# Editing a nanobody against a DUF3572 protein

Our target is a DUF3572 domain-containing protein from Methylocapsa.

Target sequence: MENGSSPISRSKSSPLTKEAAESIAIDVLTFIGAERVRLERFMTLSGLTPEGLRAAAEESGFLAAVLDHLAADEPMLLAFAANGGHDPSIVARARERLAPTTDDR

Starting nanobody, numbered sequentially along the chain: QVQLVESGGGLVQPGGSLRLSCAASGFTLSDAMVNWYRQVPGQGLEWVTSINWVGKTLYADSVKGRFTVSRDNPKSTVSLQMNSLKPEDTGVYYCMALVFEDFLTIHWGQGTQVTVSS

Backbone model:
Amino acid sequence: MENGSSPISRSKSSPLTKEAAESIAIDVLTFIGAERVRLERFMTLSGLTPEGLRAAAEESGFLAAVLDHLAADEPMLLAFAANGGHDPSIVARARERLAPTTDDR
Amino acid sequence: QVQLVESGGGLVQPGGSLRLSCAASGFTLSDAMVNWYRQVPGQGLEWVTSINWVGKTLYADSVKGRFTVSRDNPKSTVSLQMNSLKPEDTGVYYCMALVFEDFLTIHWGQGTQVTVSS
């Protein structure tokens, strides 16, 4: 089982609304797309071709996947938070609010 | 060459309405997610609303129920209808297009001023 570590983060802020979480995800996507190196890293690590990126962006789970990408790259996460004036925990809070995309519904 | 040009800003009294427009040229707007941001005096850039290429919309809590974003693909425009305006809505409104083609690209407009004051 690859989930042996606990992703417990400290609660330091009010809970996010769904709309606020989506706002954060859009801001993260914007941050990634603003620099070619960040975008290329995102596509490489996600296994996306340019054609695949467009198709992925049509899927309902895309914003959650964008947040997951940033959360897995702590240096970029910290850069995003500093750039936007956010506590770095905002990304994990946004991801939790958007719920898992593996729902059987 | 990609251009985004906002228009429709102005001075309006509290409770009034205003309609902003974001006109695109140099790319197919229907392939883009379009976002509205605002720069409020003394604060950073604040996300307001988004509309994707199939018309799905997202709104910040502060504007939900008062603002409506829509797209007009024949005119290559996205519009932001702002009703029940409050002084806190004052700011410079920017549209931004996230274009999903071969690569994700980002284009920003130059902004339009909205002032809500009596």
């Amino acid at each position: 089982m690859e989930n042996g570590s606990s992703p417990i983060s400290r609660s330091k802020s009010s809970p996010l609304t769904k709309e606020a979480a989506e706002s954060i995800a859009i801001d993260v996507l914007t941050f990634i797309g603003a620099e070619r190196v960040r975008l290329e890293r995102f596509m490489t690590l996600s296994g996306l071709t340019p054609e695949g990126l467009r198709a992925a962006a049509e899927e309902s789970g895309f914003l959650a996947a964008v947040l997951d990408h940033l959360a897995a790259d702590e240096p970029m996460l910290l850069a995003f938070a500093a750039n936007g004036g956010h506590d770095p925990s905002i990304v994990a809070r946004a991801r939790e609010r958007l719920a898992p995309t593996t729902d059987d519904r | 060459q990609v251009q985004l040009v906002e228009s429709g800003g102005g001075l309006v009294q509290p409770g009034g309405s205003l309609r902003l427009s974001c006109a695109a040229s140099g790319f197919t707007l229907s392939d883009a997610m379009v976002n509205w941001y605002r720069q409020v005096p003394g604060q950073g850039l604040e996300w307001v609303t988004s509309i994707n290429w199939v018309g799905k919309t997202l709104y910040a809590d502060s504007v939900k129920g008062r603002f409506t974003v829509s797209r007009d693909n024949p005119k290559s425009t996205v519009s932001l209808q702002m009703n029940s305006l409050k002084p806190e809505d004052t700011g410079v409104y920017y549209c931004m297009a996230l274009v999903f083609e071969d690569f994700l690209t980002i284009h920003w407009g130059q902004g339009t001023q909205v002032t809500v004051s009596s």

Every structure and binding effect we discuss is a prediction, and nothing here has been measured.

## 1. M33F

Our first mutant is M33F, and the predicted verdict is an impaired binder. Met33, in the binder's CDR1, just grazes target Ile26. With phenylalanine we get no reliable pose, perhaps because a rigid ring cannot fit where a flexible chain does.

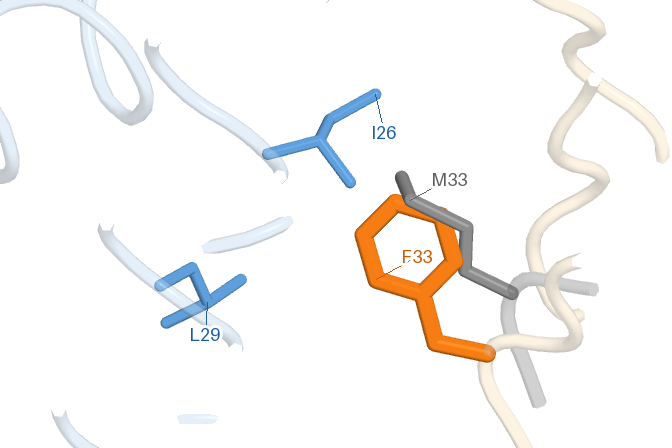
M33F near target Ile26 and Leu29, with the old side chain gray, the new one orange and target residues blue. The close-ups each come from a single predicted structure, whose polar contacts are dashed; the text counts only contacts that most of the models share.

## 2. L104T

In the predictions, L104T appears to compromise binding severely. The binder's Leu104, in CDR3, rests against target Leu29 and Leu39. The mutant has no trustworthy pose, and short, polar threonine is probably a poor partner for those greasy side chains.

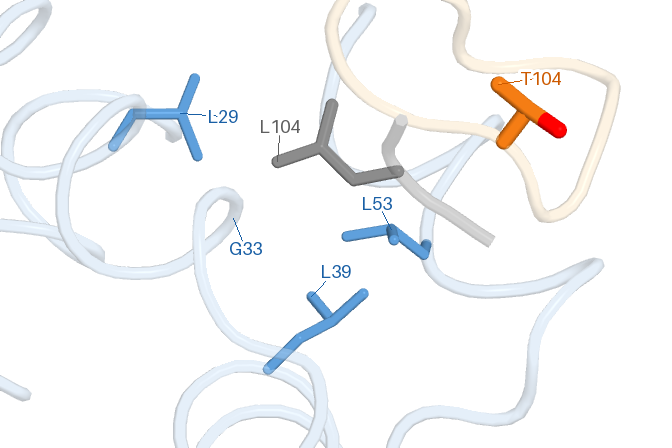
L104T laid onto the earlier pose, with target Leu29, Gly33, Leu39 and Leu53.

## 3. K56R

K56R leaves the modelled hold on the target about as it was. The binder's Lys56, in CDR2, has no stable partner. Arginine forms a salt bridge with target Glu22 but approaches the positive Lys18, so attraction and repulsion may cancel. We keep lysine.

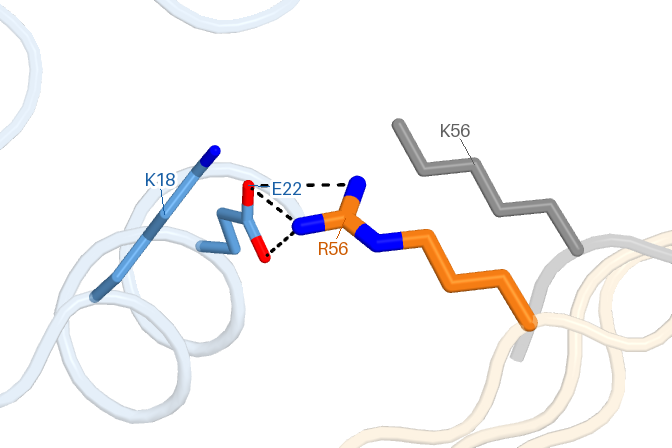
K56R with target Lys18 and Glu22.

## 4. F100Y and L104G

With F100Y and L104G, the predicted hold loosens sharply. In CDR3, Phe100 sits against target Leu29, Arg54, Ala57 and Phe62, beside the patch that Leu104 covers. One edit adds a hydroxyl and the other removes a side chain. No dependable pose emerges, and this mutant cannot separate their effects.

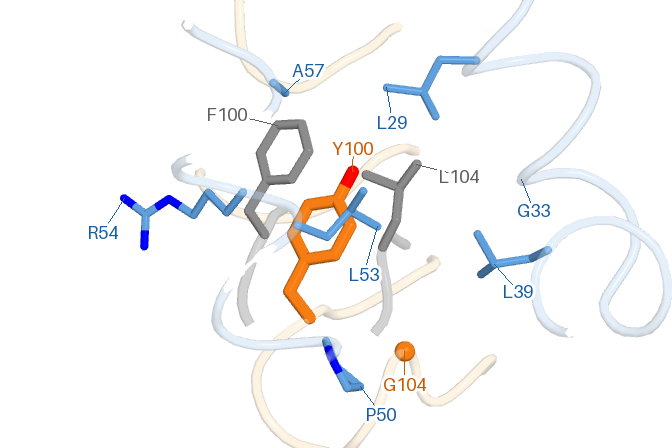
F100Y and L104G with target Leu29, Leu39, Arg54, Ala57 and neighbors.

## 5. L58F

Following L58F, the complex shows impaired binding in the model. The binder's Leu58, in CDR2, leans on target Glu22. The mutant cannot be placed with confidence, which suggests that a ring is too bulky here.

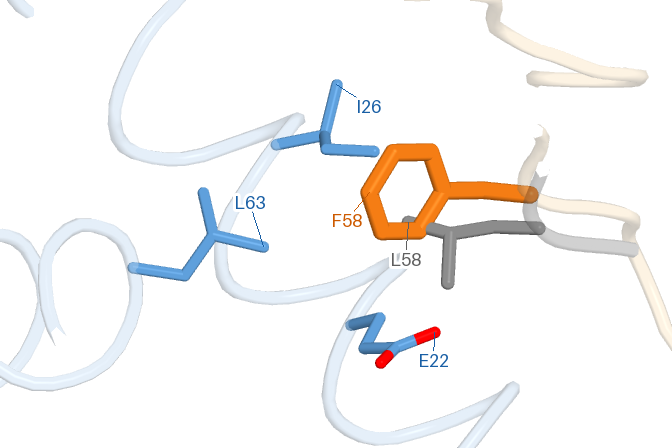
L58F with target Glu22, Ile26 and Leu63.

## 6. W53L

After W53L, we expect a large gain in affinity. Tryptophan at this CDR2 position touches target Ala57 and Glu58. Leucine keeps both and adds Arg54, while the binder's Leu104 picks up target Gly33. The smaller side chain plausibly lets the binder settle closer to the helix. This mutant becomes the current lead.

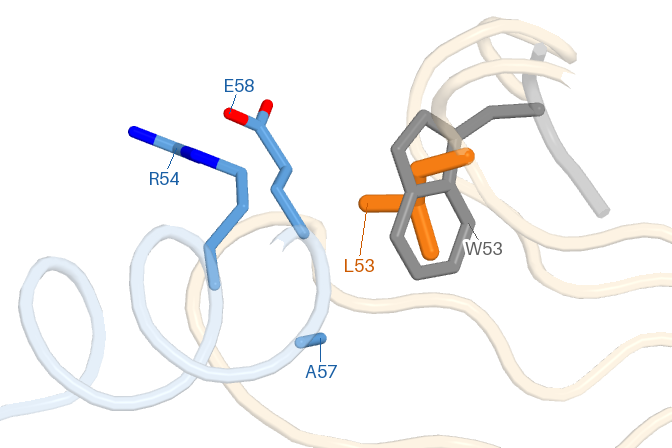
W53L with target Arg54, Ala57 and Glu58.

## 7. L104W

For L104W, the computed verdict is a badly impaired binder. Leucine here now fits against target Leu29, Gly33 and Leu39, whereas tryptophan yields no credible pose. Since threonine also fares badly, size and shape seem to matter along with greasiness.

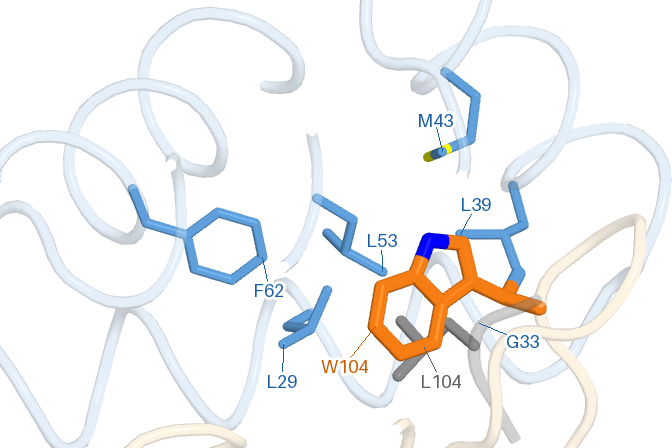
L104W among target Leu29, Gly33, Leu39, Met43, Leu53 and Phe62.

## 8. E101G

E101G appears to be neutral in the predictions. The binder's Glu101, in CDR3, has no lasting contact, so there is probably little to lose. Glycine brushes target Pro50, while the binder's Phe103 slips off that residue. The current lead stands.

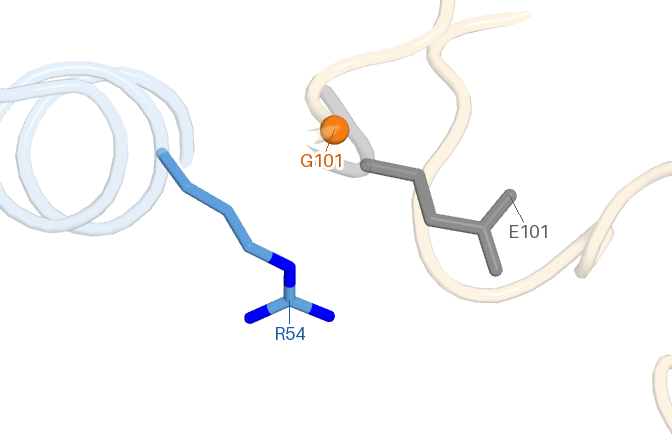
E101G near target Arg54.

## 9. V54L and G55D

V54L and G55D leave the predicted hold looser than the current lead's. In CDR2, leucine touches target Glu58 just as valine does, and position 55 stays unengaged. The binder's Phe103 even gains target Arg36, so the contacts don't explain the loss.

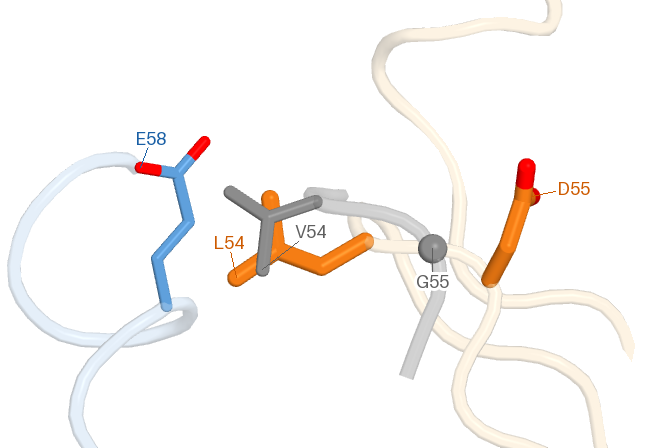
V54L and G55D beside target Glu58.

## 10. D31E and S50L

With D31E and S50L, the modelled hold loosens. In CDR1, glutamate turns a glancing contact with target Arg54 into a fuller one, and in CDR2, leucine does the same at target Ile26. The binder's Met33 also reaches target Phe62. The added contact brings no benefit, and we cannot assign the cost to either edit.

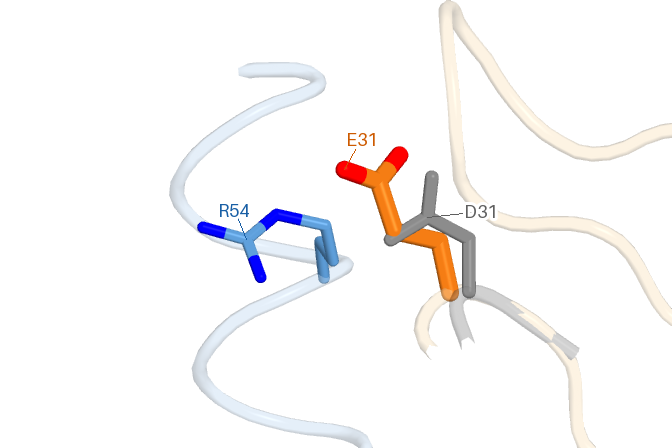
D31E beside target Arg54.

## 11. L53F and E101D

Following L53F and E101D, predicted binding is heavily impaired. Phenylalanine keeps target Ala57 and Glu58 but gives up Arg54, and aspartate only skims Pro50. The binder's Phe103 loses Pro50 as Leu104 gains target Leu53. The ring's contacts recall those of the original tryptophan, which makes it a suspect, though neither edit is tested alone.

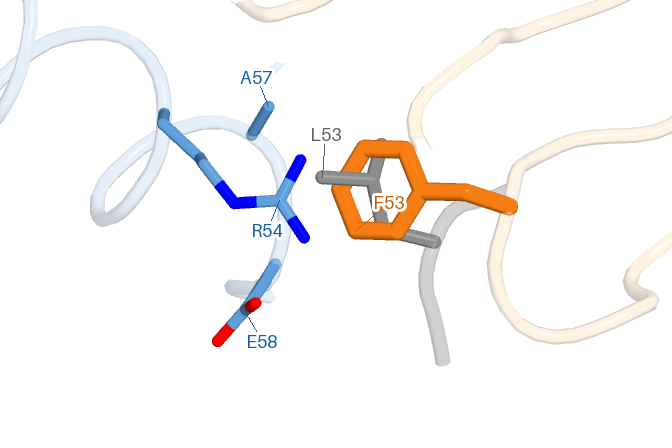
L53F with target Arg54, Ala57 and Glu58.

## 12. L98N and F103L

After L98N and F103L, we expect affinity to fall far below the current lead's. In CDR3, Leu98 lies against target Leu29, and Phe103 against Pro50. The mutant has no reliable pose. A polar amide on a hydrophobic surface could be responsible, as could the missing ring.

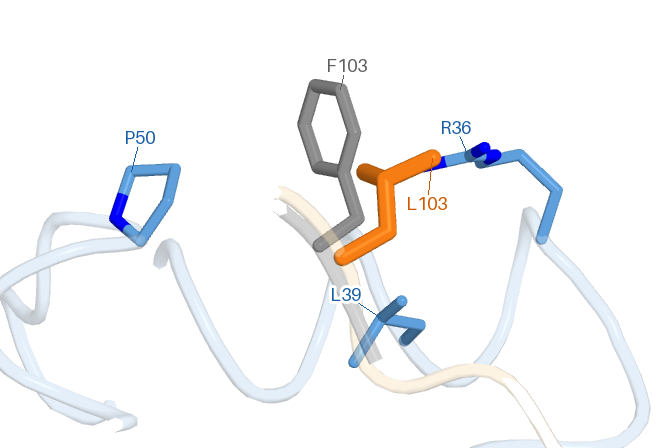
F103L laid onto the earlier pose, with target Arg36, Leu39 and Pro50.

## 13. L104W and I106T

For L104W with I106T, the predicted verdict is a severely impaired binder. Ile106, in CDR3, normally covers target Thr30, Gly33 and Ala34, but this mutant cannot be placed convincingly. L104W does heavy damage alone, so we learn little about threonine.

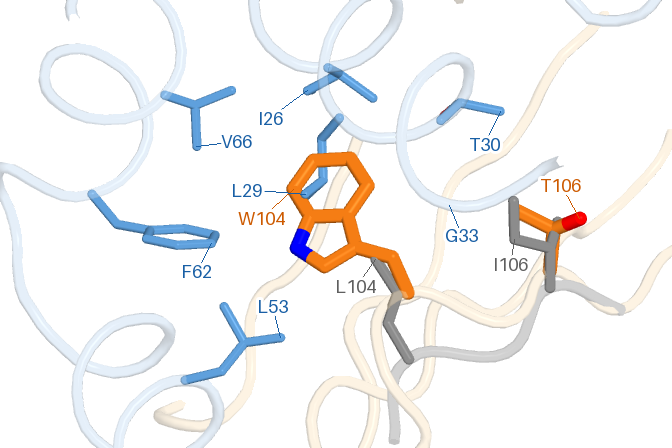
L104W and I106T laid onto the earlier pose, with target Leu29, Thr30, Gly33 and neighbors.

## 14. L53H and I106T

In the model, L53H with I106T appears to compromise binding greatly. Histidine keeps leucine's partners and adds hydrogen bonds to target Glu58 and the Arg54 backbone. Threonine retains only target Gly33. The binder's Phe100 loses target Phe62, while Leu104 gains target Leu53. The hydrogen bonds may not repay the lost packing, but both edits are suspects.

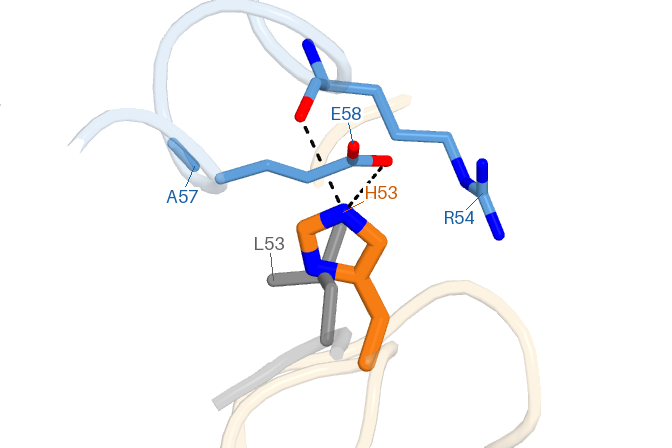
L53H with target Arg54, Ala57 and Glu58.

## 15. L58V and L104F

L58V and L104F leave the computed hold much looser. Valine keeps target Glu22 and adds Glu19, while phenylalanine keeps leucine's partners and adds target Leu53. These contacts don't account for the drop. Crowding at binder position 104 would fit the tryptophan result, but that is only an inference.

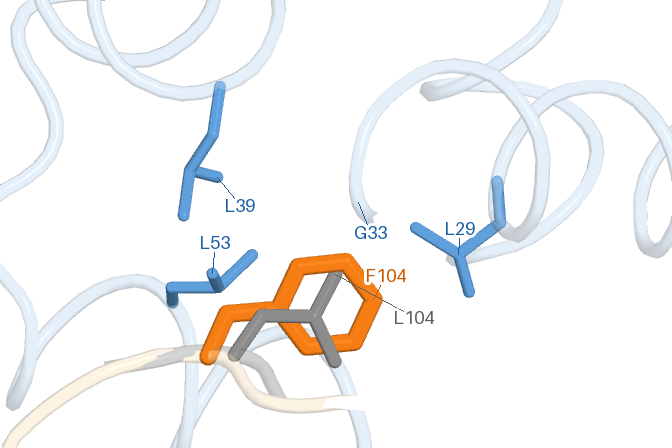
L104F with target Leu29, Gly33, Leu39 and Leu53.

## 16. L58I and I106V

With L58I and I106V, the predicted hold tightens. Isoleucine stays on target Glu22, and valine keeps Thr30 and Gly33 while releasing Ala34. The binder's Leu98 gains target Thr30, and its framework Trp47 leaves Ile26. Both edits preserve aliphatic character and may refine the fit, though we cannot credit either alone. Both join W53L in the current lead.

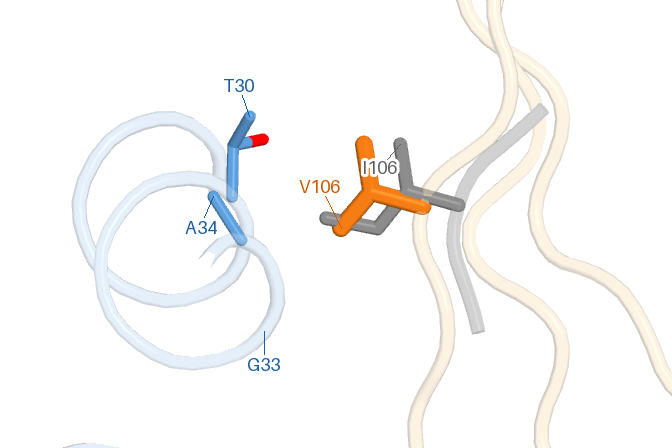
I106V with target Thr30, Gly33 and Ala34.

## 17. L98T

Following L98T, the complex shows greatly impaired binding in the model. The binder's Leu98 spans target Leu29 and Thr30, and threonine leaves us without a dependable pose. As with the mutant carrying asparagine here, a shorter reach or added polarity probably spoils the hydrophobic fit.

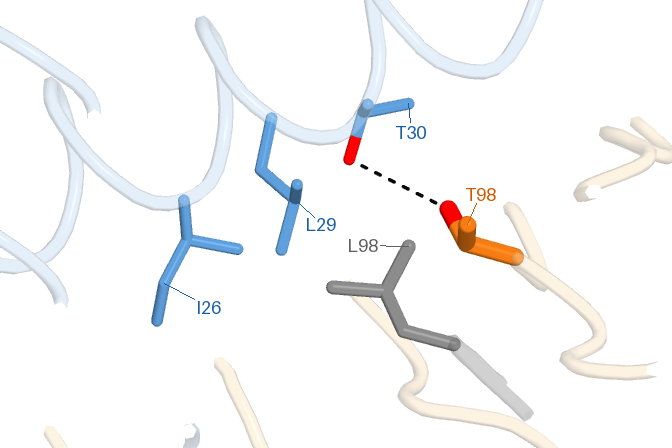
L98T with target Ile26, Leu29 and Thr30.

## 18. L104P

After L104P, we expect a loss in affinity. Proline trades target Leu29, Gly33 and Leu39 for Met43 and Leu53. The binder's Met33, Leu98 and Phe100 lose target Ile26, Thr30 and Phe62, respectively. Its framework compensates somewhat, with Tyr37 hydrogen-bonding to Thr30 and Trp47 reaching Glu22 and Ile26. Proline seems to reshape the loop and shift the whole binder.

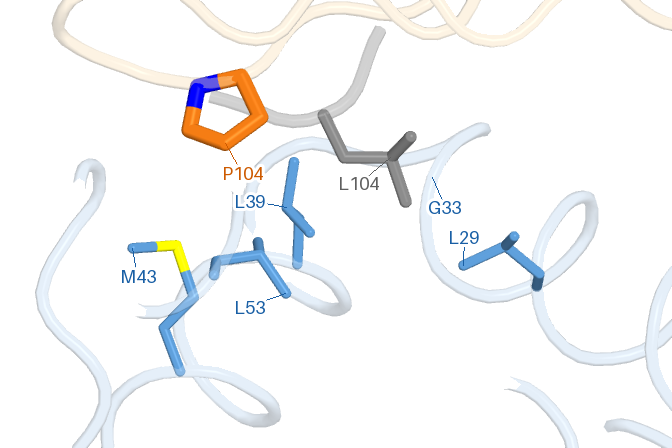
L104P with target Leu29, Gly33, Leu39, Met43 and Leu53.

## 19. F100Y

For F100Y alone, the predicted verdict is a much poorer binder. Both rings touch target Leu53, Arg54, Ala57 and Phe62, so the contacts give no explanation. Burying a hydroxyl without a partner may be the cost, and it could also contribute in the earlier pairing with L104G.

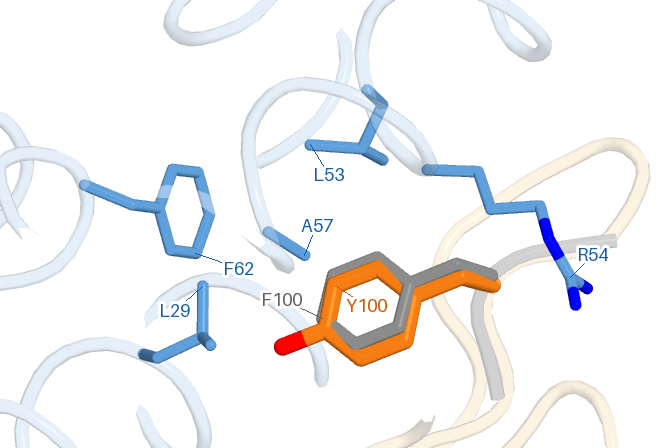
F100Y with target Leu29, Leu53, Arg54, Ala57 and Phe62.

## What this target wants

Our best design carries W53L, L58I and I106V. It has a confidently modelled interface and is predicted to bind far better than the starting nanobody.

Final sequence: QVQLVESGGGLVQPGGSLRLSCAASGFTLSDAMVNWYRQVPGQGLEWVTSINLVGKTIYADSVKGRFTVSRDNPKSTVSLQMNSLKPEDTGVYYCMALVFEDFLTVHWGQGTQVTVSS

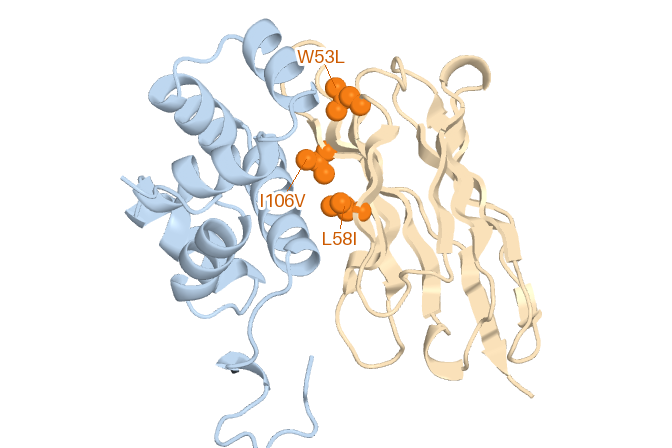
The final complex, with the target pale blue, the binder pale orange and the changed side chains as orange spheres.

The predictions favor a close hydrophobic fit between CDR3 and the target's helices. On the binder, that means Leu98 against target Leu29 and Thr30, Phe100 against Leu53, Arg54, Ala57 and Phe62, and Leu104 against Leu29, Gly33 and Leu39. The binder's Phe103 covers target Leu39 and Pro50, and its Val106 covers Thr30 and Gly33.

In CDR2, they favor medium aliphatic side chains: leucine at 53, against target Arg54, Ala57 and Glu58, and isoleucine at 58, against Glu22, although that edit is tested only alongside I106V. The final model also keeps polar links from the binder's Asp31, Tyr37 and Lys64 to target Arg54, Asp27 and Glu19, respectively.

The predictions argue against aromatic rings at binder positions 33, 53, 58 and 104, polar side chains at 98 and 104, proline at 104 and a hydroxyl on the ring at 100. Positions 56 and 101 tolerate the single edits tried. Extra contacts often accompany a poorer prediction here, so look first for the side chain whose size and shape fit.